Client: The target is a bacterial translation initiation factor, possibly just one domain of it: MRNHKFVYSTDPIESEEPSNEREECLLPKEQDIRIHLDRKGGRKIVSVIKGLSLNGNDFKQLAKELKSQCGVGGAVKDGYILIQGDHRNKLQEILKSKGYHVKLSGG

The starting nanobody, numbered sequentially like the target, is: EVQLVESGGGLVQAGGSLRLFCAASGFTTPPIYTAWLRQAPGKRREWVALIFGDGIKFYADSVKDRFTISRDNAKNTVSLQMNSLKPEDTAIYFCARLEPNRPDLWGQGTQVTVSS

Predicted starting complex, target first:
Amino acid sequence: MRNHKFVYSTDPIESEEPSNEREECLLPKEQDIRIHLDRKGGRKIVSVIKGLSLNGNDFKQLAKELKSQCGVGGAVKDGYILIQGDHRNKLQEILKSKGYHVKLSGG
Amino acid sequence: EVQLVESGGGLVQAGGSLRLFCAASGFTTPPIYTAWLRQAPGKRREWVALIFGDGIKFYADSVKDRFTISRDNAKNTVSLQMNSLKPEDTAIYFCARLEPNRPDLWGQGTQVTVSS
């Protein structure tokens, strides 16, 4: 199959895939974090933090700090941090104070 | 006038060590974080270590356990101790500082070359 036949090969140029993935070397300010509320079992409310890109040790360290500042329990699961209760506003303030861009969404 | 100046780069044999310094001057508020990043020829810039204002430190997997970021508040410097250097660590190393409500600030970079 030779779709790349010549006559047409001008070159394109401008569209080399522009990777916005300079963000692969992402600083906190370059990450888009979302916090939403989830209701487990109808009564337990959990704040769920998504979009963090950290290795396992750094991720665990951040989760420990968030739990400590909110004074509640929590977990790390599937790349997310879960914090018991509705702490979305406080978590947003903490993460913004560390340079992250954070959006809240409803549960 | 705020300024970040990196120093400590140079040529070193594989397996060797270097310590980089990032000196900050003119700043009146503490940073949200200071980071070290590097850019090798032909590659994208990548972060390697971060230290937040509260002292929490993050490392990229590629340098974990070989590099250590530290802060000296009395000298207003952040340093990067780089041990067990490999040719793949060859790059220009930059420090970057984020403060509240300002764009991040970057130094001009310092070259590190690791020969095999």

Consultant: All structures and binding outcomes here are computational predictions, and none has been measured.

Client: Do K57I, F58R and D104I push affinity up or down? In the binder's CDR2, Lys57 grazes target Asp58 and Gln61, and Phe58 packs against target Leu54 and Asp58. In CDR3, Asp104 forms a salt bridge with target Lys29.

Consultant: Far down, by prediction, so the starting design remains our reference. No reliable pose emerges. Arginine may suit the patch around target Leu54 poorly, but this mutant cannot separate the three mutations.

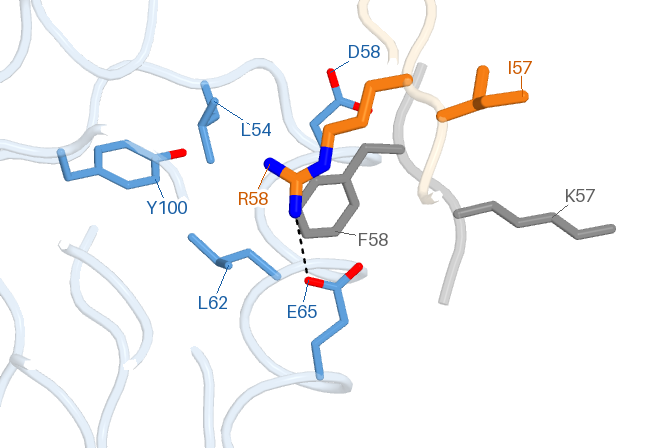
F58R and K57I near target Leu54, Asp58 and Glu65, with old side chains gray, new ones orange and target residues blue. Here and below, any dashes link polar atoms that lie close in one sampled model; the text goes by what most predictions agree on, which may be fewer bonds.

Client: Binder Leu50 rests on target Pro28. True or false: the L50V, D104Y mutant and the reference bind about equally?

Consultant: False; predicted binding is far worse, with no dependable pose. Valine may fall short of the proline, and tyrosine gives up the salt bridge.

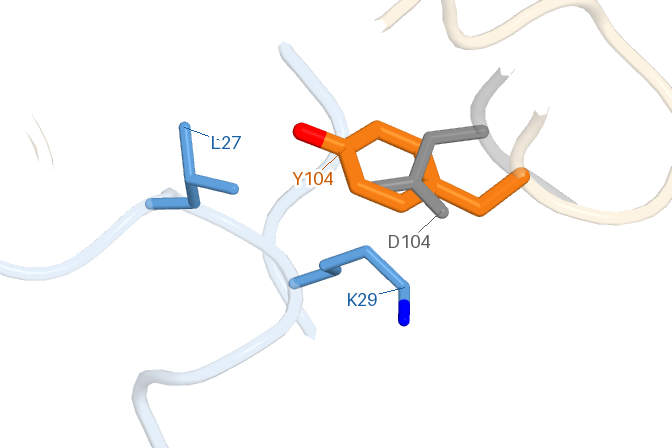
D104Y near target Leu27 and Lys29.

Client: Binder Ala35 brushes target Leu27, and the Tyr59 backbone hydrogen-bonds to target Asn55 and Asp58. Do A35Y, F58K and Y59F improve binding?

Consultant: No, predicted binding declines sharply and the pose is uncertain. Phe58 again gives way to a positive charge, though a bulky Tyr35 could also crowd its surroundings.

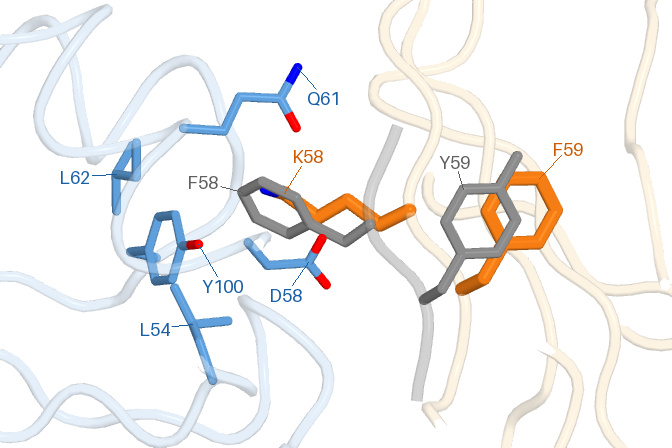
F58K and Y59F near target Leu54, Asp58 and Gln61.

Client: Would I32P, I56N and F58V destabilise the complex? Binder Ile32, in CDR1, touches target Lys98, while Ile56 lies against the target's helical Gln61 and Glu65.

Consultant: Yes, severely, in the prediction. No convincing pose remains. Shrinking Phe58 and making position 56 polar probably sacrifice nonpolar packing, and proline may distort CDR1.

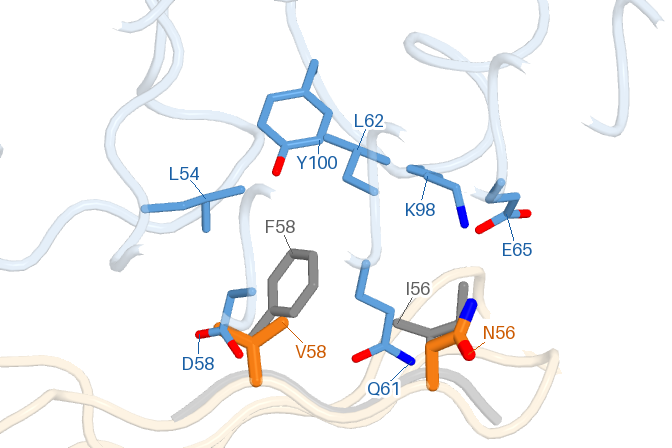
F58V and I56N near target Leu54, Asp58, Gln61 and Glu65.

Client: Binder Tyr33 covers target Leu27 and Pro28, and Phe52 meets target Pro28 and Lys98. Which way do Y33E and F52L move affinity?

Consultant: Steeply down, as modelled, without a trustworthy pose. Both rings beside target Pro28 disappear, and glutamate is probably a poor partner for that nonpolar surface.

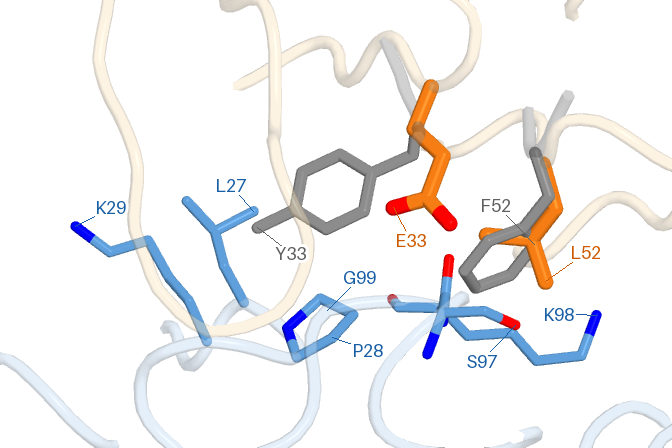
Y33E and F52L near target Leu27, Pro28 and Lys98.

Client: Binder Asp54 pairs with target Lys98 but sits near the like-charged Glu65. I claim Y33N, D54Y and Y59L together leave binding about equal. True?

Consultant: False; the mutant is predicted to bind far worse and has no settled pose. Any relief from repulsion may be outweighed by losing the salt bridge or putting a polar residue at 33.

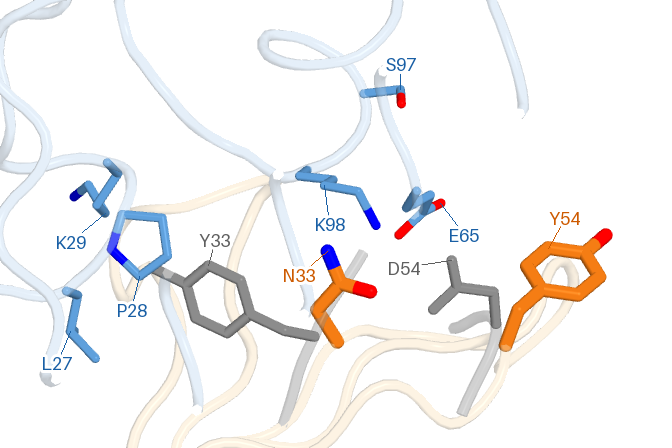
D54Y and Y33N near target Pro28, Glu65 and Lys98.

Client: Binder Thr29 makes no lasting target contact. Does T29S with K57I and D104I improve on the reference?

Consultant: No, predicted binding declines. Ser29 stays uninvolved and Ile57 still only skims the target. Ile104 packs against target Lys29 without the salt bridge, a possible cost. The milder drop points to F58R as a major problem in the first mutant.

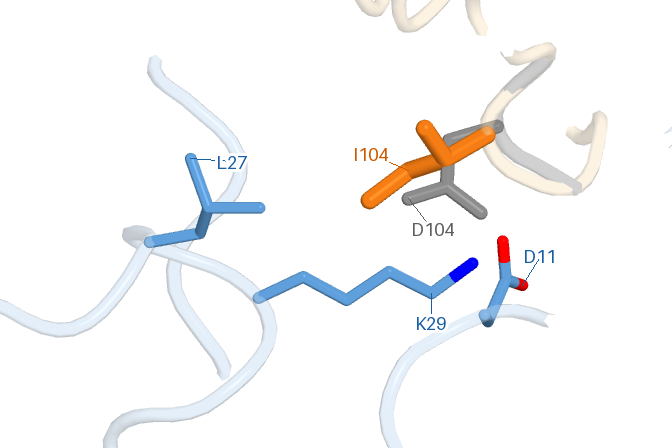
D104I near target Leu27 and Lys29.

Client: Would Y33E, A35P and I56L destabilise the complex? They alter the binder's contacts with target Leu27, Pro28, Gln61 and Glu65.

Consultant: Yes, it is likely much less stable, and no clear pose is found. Glu33 is again suspect, but proline could also disrupt the strand at 35, so Leu56 cannot be judged.

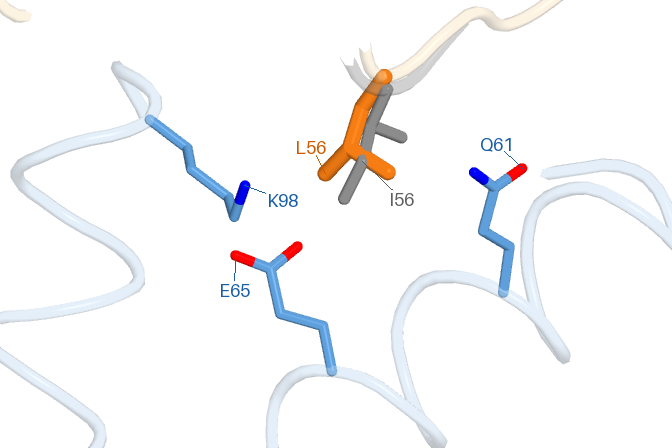
I56L near target Gln61 and Glu65.

Client: What about Y33W, I56M and K57I, at the binder positions facing target Leu27 and Pro28 and the helix around Gln61? Up or down?

Consultant: Up, by prediction, and this becomes the reference. Trp33 keeps both contacts, Met56 adds target Leu62, and the Ile57 backbone hydrogen-bonds to target Gln61, although binder Trp47 stops packing on target Leu26. Flexible methionine may fit the helix better, but the credit is shared.

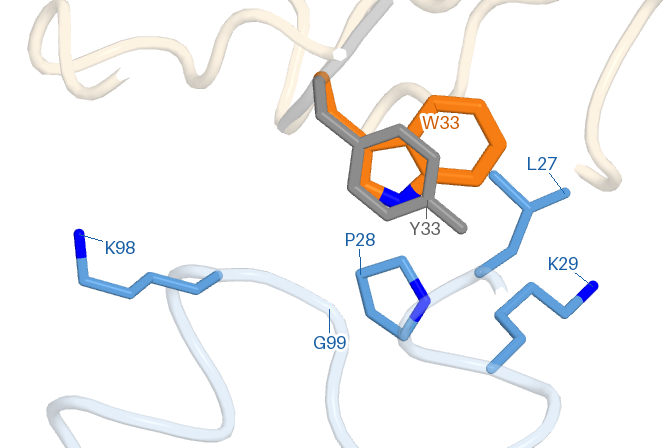
Y33W near target Leu27 and Pro28.

Client: L50D, D54G and D104E alter the binder's contact with target Pro28 and its salt bridges to target Lys98 and Lys29. True or false: binding stays about equal?

Consultant: False; computed binding is much worse, with no credible pose. Glu104 preserves the charge, so I suspect the aspartate beside target Pro28 or the lost pairing with Lys98.

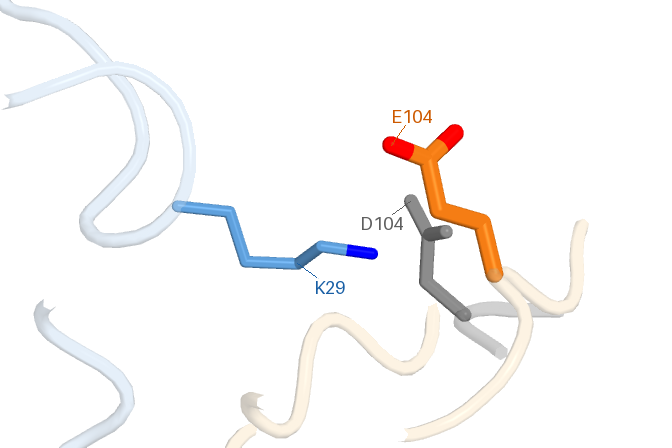
D104E near target Lys29.

Client: Is binding improved by M56I, F58R and D104I? The old residues meet the target helix, Leu54 and Lys29.

Consultant: No, it is predicted to fall heavily, and the pose is unresolved. Every mutant replacing Phe58 has fared badly, suggesting its ring matters, though it never changes alone.

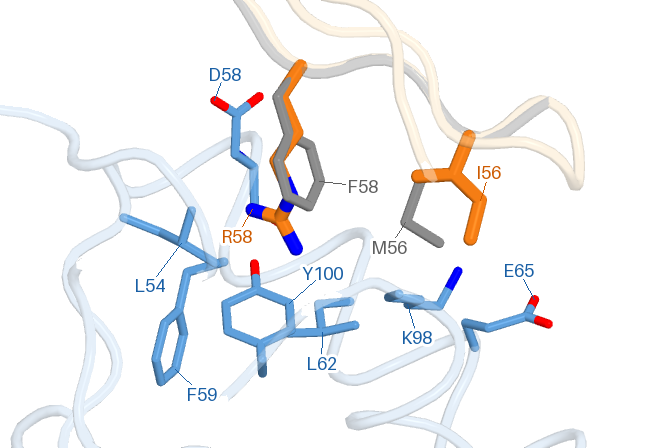
F58R and M56I near target Leu54, Asp58, Leu62 and Glu65.

Client: Would I32H with D104I destabilise the complex? Binder Ile32 touches only target Lys98, and Asp104 still bridges to target Lys29.

Consultant: No, the complex is likely stabilised, and both mutations are carried forward. His32 hydrogen-bonds to the target's Ser97 backbone and packs along Ser97, Lys98 and Gly99. Ile104 lies against target Lys29, which gains a hydrogen bond from the binder's Arg102 backbone. Binder Leu37 and Trp106 also reach target Leu27. Together these plausibly outweigh the lost salt bridge.

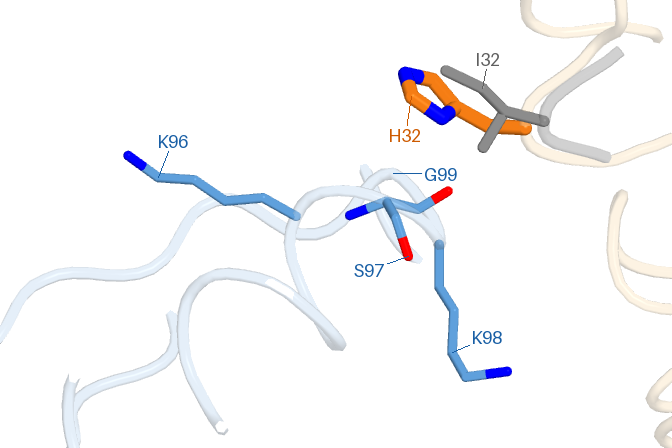
I32H near target Ser97, Lys98 and Gly99.

Client: Do W33L, L50V and I57Q raise or lower affinity? Binder Trp33 and Leu50 share target Pro28, and Ile57 bonds to target Gln61 through its backbone.

Consultant: They lower predicted affinity greatly, leaving no reliable pose. Shrinking two neighbours of that proline may remove too much packing. L50V also appeared in an earlier poor mutant.

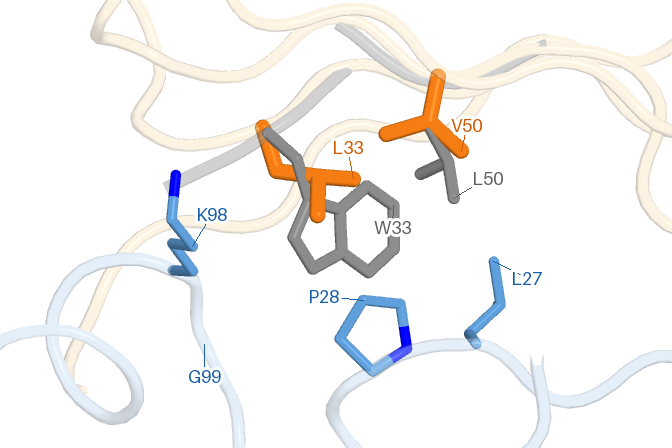
W33L and L50V near target Leu27 and Pro28.

Client: In the binder's CDR3, Leu98 packs against target Lys29 and Pro103 just grazes it. The L98K, P103I mutant binds about as well as the reference: true or false?

Consultant: False; modelled binding is far weaker and the pose is in doubt. Lysine facing lysine probably repels, and removing proline may loosen the loop.

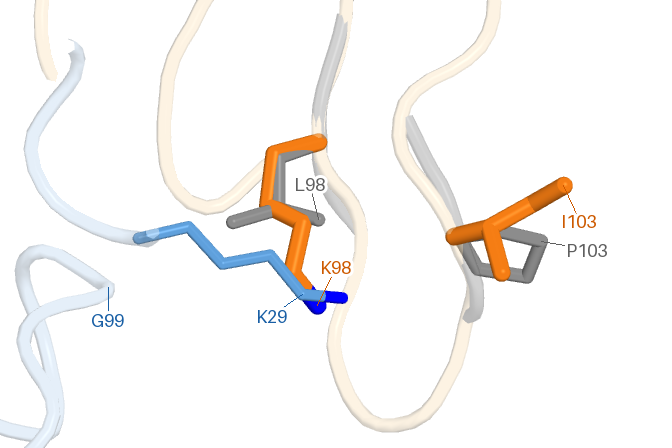
L98K and P103I near target Lys29.

Client: Do W33L, L98D and E99D improve binding? Binder Trp33 covers target Leu27 and Pro28, Leu98 meets target Lys29, and Glu99 has no stable partner.

Consultant: Yes, predicted binding improves, making this the reference. The pose shifts and Asp98 forms a salt bridge with target Lys29, while Asp99 stays free. Leu33 keeps only Pro28, and binder Leu37 and Trp106 also leave target Leu27. The charge pairing is a plausible explanation, fitting the poor result with lysine there. Leu33 is evidently tolerated in this setting.

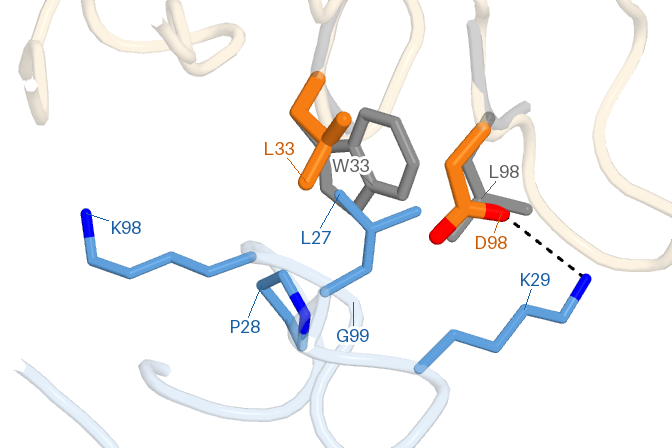
W33L and L98D near target Leu27, Pro28 and Lys29.

Client: Would H32I, L33W and M56I destabilise the complex? Binder His32 contacts target Ser97 through Gly99, Leu33 meets target Pro28, and Met56 spans target Gln61, Leu62 and Glu65.

Consultant: Yes, greatly, according to the prediction. The pose shifts, and binder Trp33, Leu37 and Trp106 regain target Leu27. But Ile32 loses the hydrogen bond and keeps only target Lys98, while Ile56 keeps only Glu65. Those losses seem to matter more than covering Leu27.

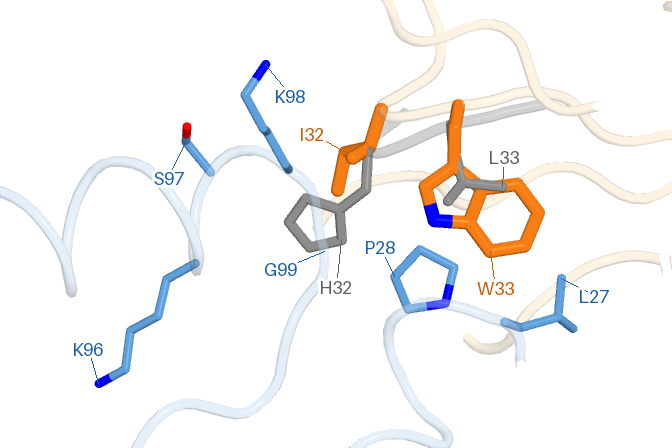
H32I and L33W near target Leu27, Pro28, Ser97 and Lys98.

Client: Which design is best overall?

Consultant: The one carrying I32H, Y33L, I56M, K57I, L98D, E99D and D104I. It has a confidently modelled interface and is predicted to bind far better than the start: EVQLVESGGGLVQAGGSLRLFCAASGFTTPPHLTAWLRQAPGKRREWVALIFGDGMIFYADSVKDRFTISRDNAKNTVSLQMNSLKPEDTAIYFCARDDPNRPILWGQGTQVTVSS

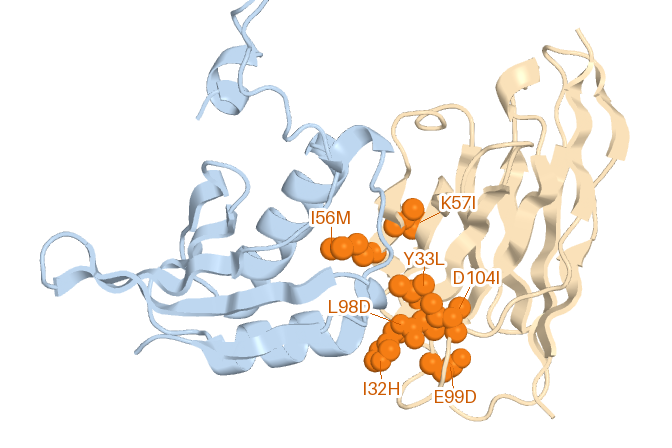
The final complex, with the target pale blue, the binder pale orange and side chains that differ from the start as orange spheres.

Client: What does this target want from a binder?

Consultant: The predictions favor nonpolar packing flanked by acids that meet the target's lysines. Target Pro28 is covered by binder Phe52 and a hydrophobic residue at 33, while binder Trp47 holds target Cys25 through Leu27. Along the target helix, they favor flexible Met56, aromatic Phe58 and backbone hydrogen bonds from binder positions 57 and 59. Binder His32 suits the exposed backbone of target Ser97, Asp54 pairs with target Lys98, and Asp98 pairs with target Lys29, alongside a nonpolar Ile104.

They disfavor replacing binder Phe58 or Leu50, small polar or acidic residues at 33, and positive charge at 98. Since the mutations always come in groups, each of these preferences is an inference.